Target, a CheW-like domain-containing protein from Deferribacter: MKALMFKVADVLFLVDLKDLLHVSLYEEYDPKEDIKILDLSNFLEGTVNKKYILFITDDKKYVGVISDEIYDILEYNEYKSFEKDERKLNFLKGVVDYNNSLLYLIDAEKLIEVAYEKDHVN

Starting design, a 67-residue minibinder: MDEEAAERFARGFKGAAAYFSRFNMRLRLRLREVGSPEEKRRIRERLRDYLEAYIRFLLRRERAAAQ

Predicted structure:
Amino acid sequence: MKALMFKVADVLFLVDLKDLLHVSLYEEYDPKEDIKILDLSNFLEGTVNKKYILFITDDKKYVGVISDEIYDILEYNEYKSFEKDERKLNFLKGVVDYNNSLLYLIDAEKLIEVAYEKDHVN
Amino acid sequence: MDEEAAERFARGFKGAAAYFSRFNMRLRLRLREVGSPEEKRRIRERLRDYLEAYIRFLLRRERAAAQ
Repeated sequence: MKALMFKVADVLFLVDLKDLLHVSLYEEYDPKEDIKILDLSNFLEGTVNKKYILFITDDKKYVGVISDEIYDILEYNEYKSFEKDERKLNFLKGVVDYNNSLLYLIDAEKLIEVAYEKDHVN
Repeated sequence: MDEEAAERFARGFKGAAAYFSRFNMRLRLRLREVGSPEEKRRIRERLRDYLEAYIRFLLRRERAAAQ
């Protein structure tokens, strides 16, 4: 599986290329419509340096994710599923161990669920 | 997603990013229309290849600017 590694608030994430719609510099993106934008640092300790925006999709809807850094595309074969998620990050599939670092694998469908769930409250 | 939503999305980008957005979204809409598993696989491979090329282009540009 090919995936893009990116960083939010000192946490490393993976998103499968099949779930990635587009990537841009945050400053070069000017939305012409209401879109869902998530700042994942709201679920983490820390802040994001809004450098990039990634558009993640479940083939029906999409959400923009602000990130500090984008790294290279890597290939992984397997990931460890969470047995128990005490961090309340229900939009993750699991982790990939890469060069002594943990990369948190995004579940695009659950991430979009989170994004649209919050919209209906407000 | 329909063609109108795809165009609204693309208008948020400039230059090459907008062009890639329209191309990518058109392929994704096509993916919903085709019934053949073989055609779906080919379209997914094209989407992945174009996205990968665009990301590598973006990273090269940003790395050159960062020194």

The site centers on a target strand running from Leu21 to Leu25. Nearby are hydrophobic residues, including Leu4, Leu20, Phe55 and Ile73, and acidic ones such as Glu28, Asp59 and Asp72. The binder meets them with three helices and a loop.

All structures are predicted, and the binding outcomes are computed from them, not measured. Each variant is built on, and compared with, the best so far: the working design.

## Position 12

Binder Gly12 forms a backbone hydrogen bond with target Asp30. Would you keep the Gly12Leu variant or drop it?

Prediction: Drop it; binding suffers.

Leucine keeps that bond and reaches target Tyr29 and Ile35, while binder Met1 and Phe20 lose contacts. These changes don't clearly explain the decline.

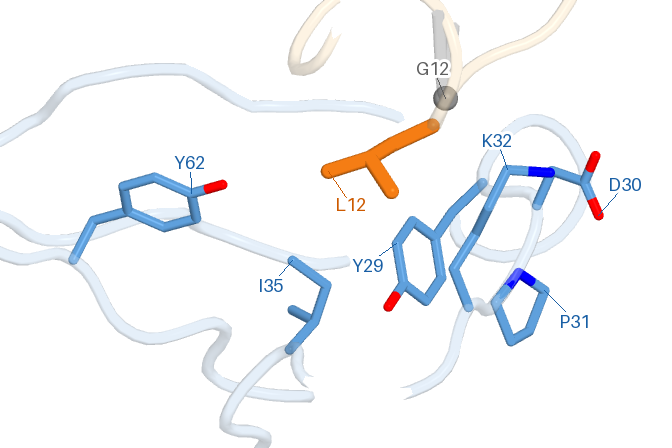
Gly12Leu near target Tyr29, Asp30 and Ile35, with the old side chain gray, the new one orange and target residues blue. In every panel, a dashed line is a polar contact in that particular model; the discussion ignores those that don't recur across predictions.

## Position 54

Binder Tyr54 rests against target His22. Might the Tyr54Glu variant be expected to bind more poorly?

Prediction: Yes, poorer binding is expected.

Glutamate hydrogen-bonds to His22, but binder Ala17 and Phe20 lose their contacts with that histidine. In this setting, the new bond may not repay those losses.

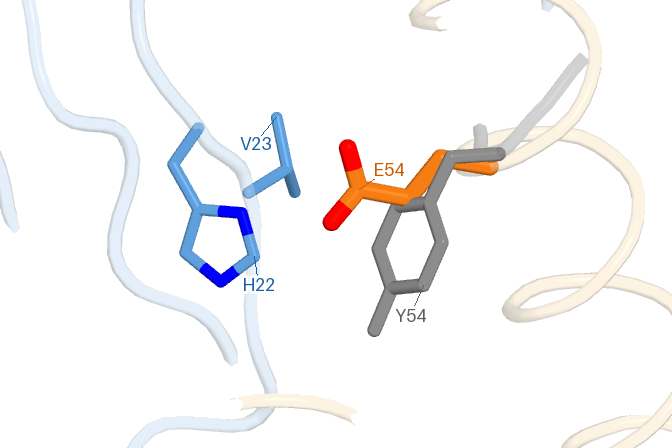
Tyr54Glu beside target His22 and Val23.

## Positions 12, 21 and 54

Binder Ser21 only grazes target His22, while Gly12 and Tyr54 meet target Asp30 and His22. What happens to affinity with Gly12Leu/Ser21Ala/Tyr54Glu?

Prediction: Affinity rises, and this becomes the working design.

Leu12 contacts target Tyr29, Glu33 and Ile35, Ala21 settles against His22, and Glu54 hydrogen-bonds to it. Two mutations that were unfavorable singly thus belong to a favorable trio. Ser21Ala is untested alone, so the credit goes to the combination.

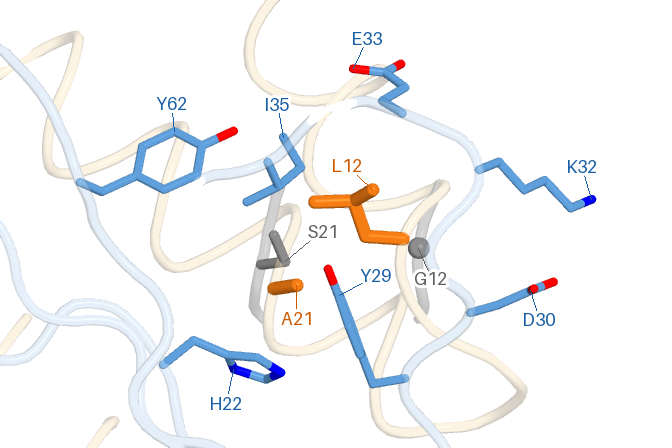
Gly12Leu and Ser21Ala with target His22, Tyr29, Glu33 and Ile35.

## Position 17

Binder Ala17 touches target Glu28, and its backbone hydrogen-bonds to target His22. Would you expect Ala17Glu to help engagement?

Prediction: No, engagement seems unaffected, so Ala17 stays.

Glutamate adds hydrogen bonds to target Ser24 and the Leu25 backbone, but brings its negative charge close to Glu28. Attraction and repulsion may roughly cancel.

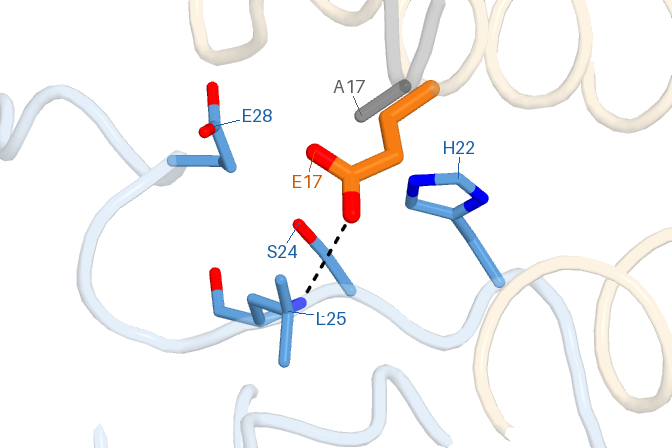
Ala17Glu near target His22, Ser24, Leu25 and Glu28.

## Position 13

Phe13, in the binder's loop, nestles among target His22, Ser24, Tyr29 and Phe55. Is Phe13Asn one to keep or drop?

Prediction: Drop it; binding weakens.

Asparagine offers only a hydrogen bond to His22. A small polar group probably cannot replace a ring that fills this largely aromatic pocket.

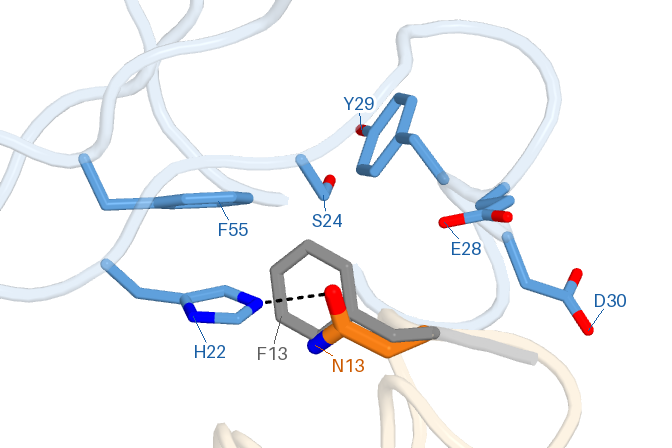
Phe13Asn with target His22, Ser24, Tyr29 and Phe55.

## Positions 51, 58 and 62

On the binder's third helix, Leu51 touches target Leu20, Leu58 touches Ser24, Leu25, Tyr52 and Ile70, and Glu62 touches Leu25. Might Leu51Thr/Leu58Phe/Glu62Leu bind more poorly?

Prediction: Yes, it should bind less well, and is set aside.

Thr51 still meets Leu20 and Leu62 adds Tyr52, but Phe58 trades Leu25 and Ile70 for Val23. Binder Leu59 also loses Ile70. The helix may sit less snugly, though no single mutation can be blamed.

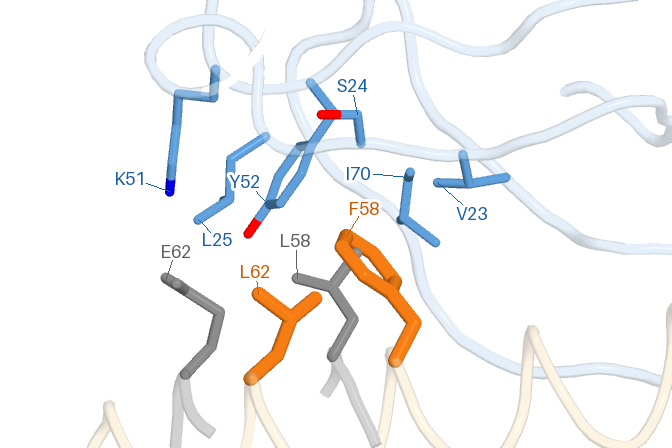
Leu58Phe and Glu62Leu near target Val23, Leu25, Tyr52 and Ile70.

## Positions 12, 28 and 32

Binder Leu12 lies against target Tyr29, Glu33 and Ile35. Binder Arg28 forms a salt bridge with target Asp59 and hydrogen-bonds to the Lys18 and Leu20 backbones, while Arg32 bonds to the Asp59 backbone. How does affinity respond to Leu12Ala/Arg28Tyr/Arg32Phe?

Prediction: Affinity falls sharply, so all three are discarded.

The binder can no longer be placed reliably. Aromatic rings are plausibly poor substitutes for arginines facing an acid and backbone oxygens, but shrinking Leu12 may contribute too.

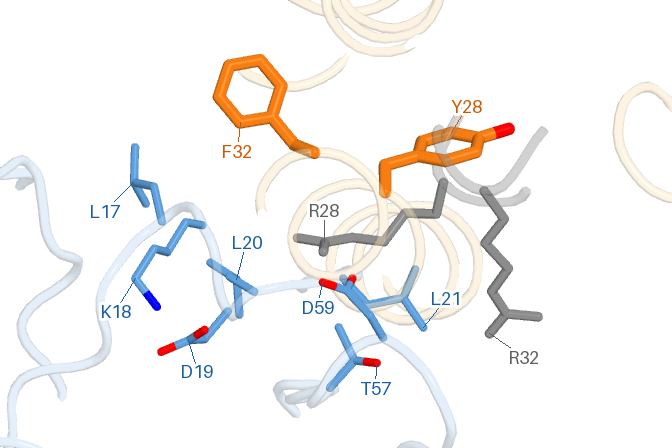
Arg28Tyr and Arg32Phe, overlaid on the earlier pose, near target Lys18, Leu20 and Asp59.

## Position 61

Binder Arg61 forms a salt bridge with target Glu28. Would you expect Arg61Leu to help?

Prediction: No, it should hinder engagement severely. Arg61 stays.

No dependable binding arrangement emerges. Leucine cannot pair with an acid, which suggests that this charge pair helps anchor the third helix.

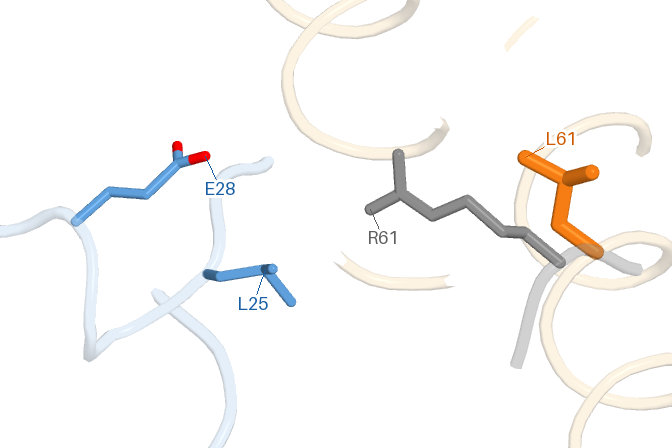
Arg61Leu with target Leu25 and Glu28.

## Position 55

Binder Ile55 sits among target Leu4, Val23 and Ile73. Would you keep Ile55Asp or drop it?

Prediction: Drop it; binding suffers badly.

The modelled placement becomes uncertain. Burying a carboxylate in this hydrophobic patch would likely strip away its water without supplying a partner.

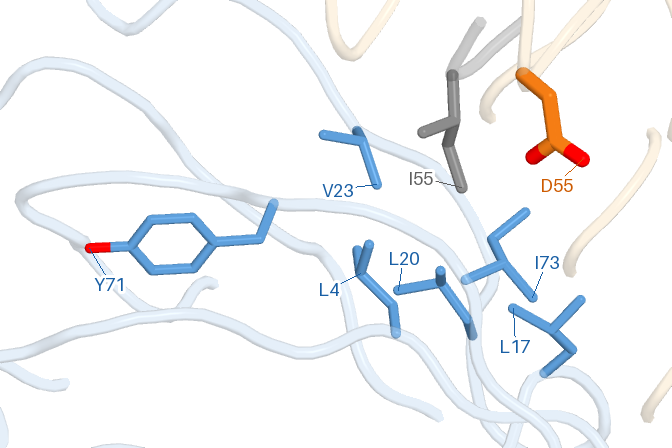
Ile55Asp, overlaid on the earlier pose, near target Leu4, Val23 and Ile73.

## Positions 13, 55 and 58

Binder Phe13 fills the target's aromatic pocket, Ile55 covers its hydrophobic patch, and Leu58 reaches its Leu25 and Tyr52. Might Phe13Leu/Ile55Lys/Leu58Ala bind more poorly?

Prediction: Yes, far poorer binding is expected, and the working design stands.

There is no trustworthy structure to inspect. Lysine may suit the patch no better than aspartate, but the smaller side chains at 13 and 58 could also be responsible.

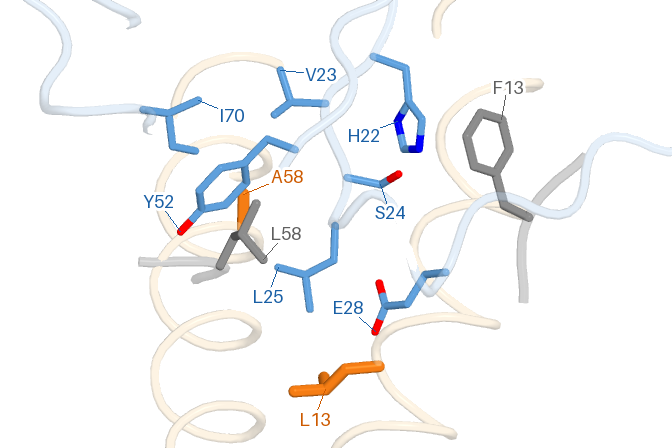
Phe13Leu and Leu58Ala, overlaid on the earlier pose, with target His22, Ser24, Leu25 and Tyr52.

## Position 56

Binder Arg56 forms a salt bridge with target Asp72. What does Arg56Lys do to affinity?

Prediction: Affinity holds steady, and Arg56 is retained.

Lysine keeps the charge but makes no persistent target contact. This bridge apparently matters less than the one made by Arg61.

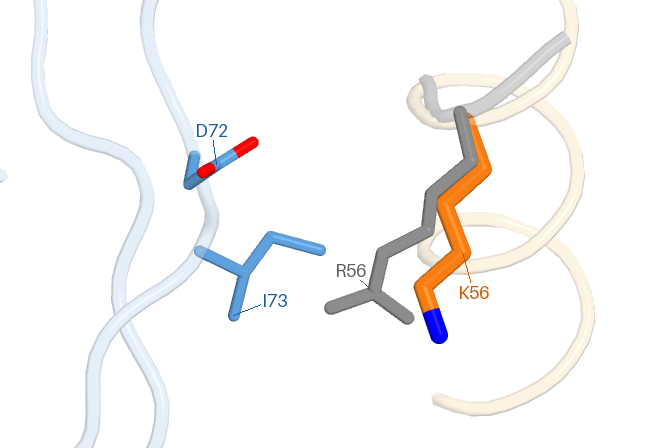
Arg56Lys beside target Asp72 and Ile73.

## Position 21

Binder Ala21 lies against target His22. Should Ala21Thr help the binder engage?

Prediction: No, it should hinder engagement greatly. Alanine stays.

Threonine hardly meets His22, and binder Phe13 loses target Tyr29 while Lys14 and Ala17 lose Glu28. The branched side chain may be too bulky here, unsettling the neighboring loop.

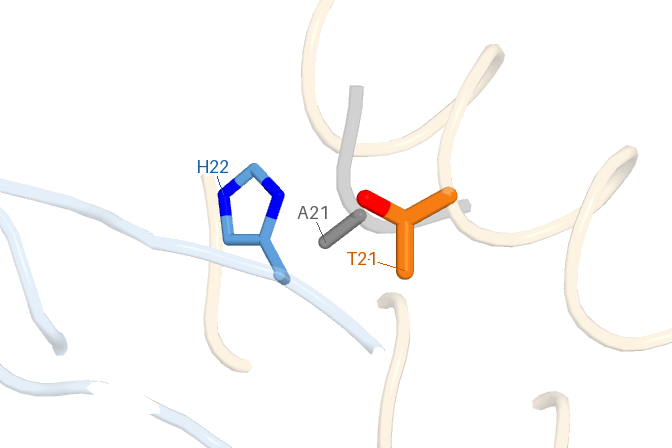
Ala21Thr next to target His22.

## Position 17 again

Binder Ala17 still touches target Glu28 and bonds through its backbone to His22. Would you keep Ala17Ser or drop it?

Prediction: Keep it; binding improves, making this the working design.

Serine preserves the backbone bond and adds hydrogen bonds to target His22 and Ser24, though binder Glu52 and Leu58 shed some contacts. Its small hydroxyl seems to supply polar partnership without glutamate's charge penalty.

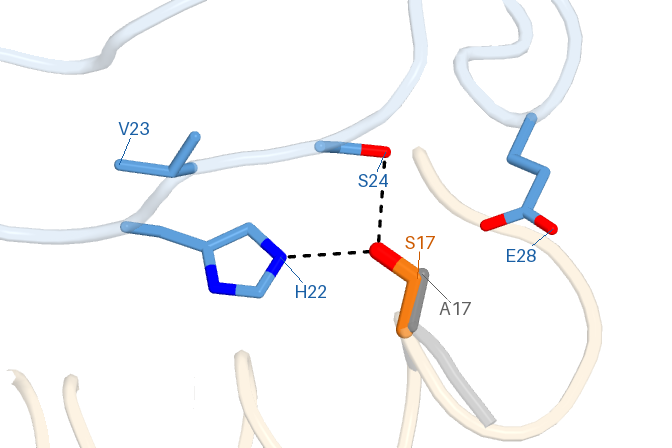
Ala17Ser with target His22, Ser24 and Glu28.

## Position 51

Binder Leu51 contacts target Leu20. Might Leu51Phe be expected to bind more poorly?

Prediction: Yes, weaker binding is expected, so leucine remains.

The ring keeps Leu20 and also reaches target Leu21 and His22. The contacts don't explain the decline; touching more of the target need not mean fitting it better.

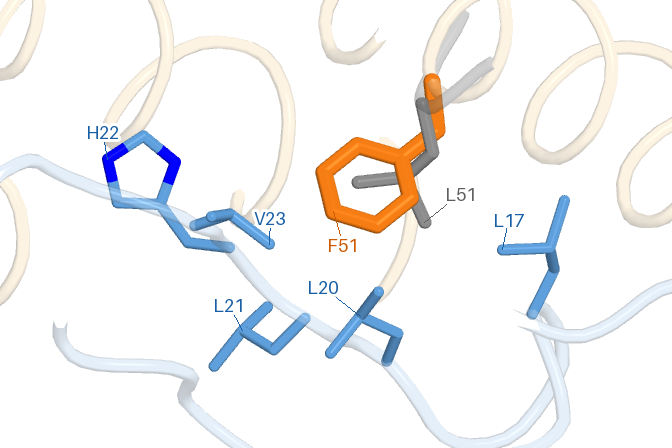
Leu51Phe near target Leu20, Leu21 and His22.

## Position 48

Binder Arg48 leans on target Leu17. What happens to affinity when Arg48Ile is introduced?

Prediction: Affinity rises, and Ile48 joins the working design.

Isoleucine touches the same leucine. A hydrophobic side chain probably suits that partner better, and removing a positive charge near target Lys2 and Lys18 may also help.

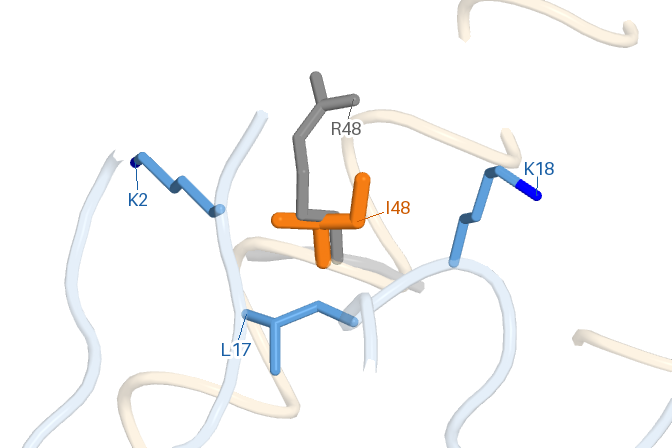
Arg48Ile with target Lys2, Leu17 and Lys18.

## Position 20

Binder Phe20 now only brushes target His22. Would you expect Phe20Trp to help?

Prediction: No, engagement seems unaffected, and Phe20 is kept.

Tryptophan makes equally marginal contact, so its larger ring probably adds little to the interface.

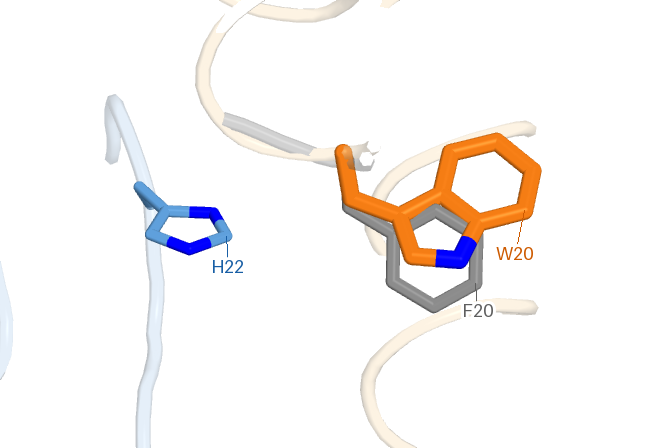
Phe20Trp beside target His22.

## What this target wants

The best design carries Gly12Leu/Ala17Ser/Ser21Ala/Arg48Ile/Tyr54Glu. Its modelled interface is confident, and it is predicted to bind far better than the start.

Final design: MDEEAAERFARLFKGASAYFARFNMRLRLRLREVGSPEEKRRIRERLIDYLEAEIRFLLRRERAAAQ

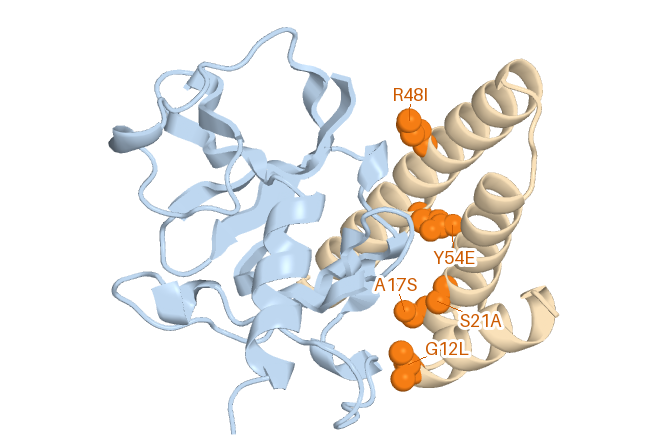
The final complex, with the target pale blue, the binder pale orange and the changed side chains as orange spheres.

The predictions favor hydrophobic side chains of the right size: binder Phe13 in the aromatic pocket, Ile55 against target Leu4, Val23 and Ile73, Ile48 on target Leu17, and leucine over phenylalanine at 51. Around target His22, they favor small residues, with serine at binder position 17 and alanine at 21. Leu12 and Glu54 are favored only in combination with Ala21.

They also favor keeping binder Arg61 opposite target Glu28. Arg28, Arg32 and Leu58 look worth preserving, although they were changed only in groups, while positions 20 and 56 tolerate similar replacements. The main things to avoid are a charge at 55, a small polar residue at 13, branching at 21 and losing the positive charge at 61.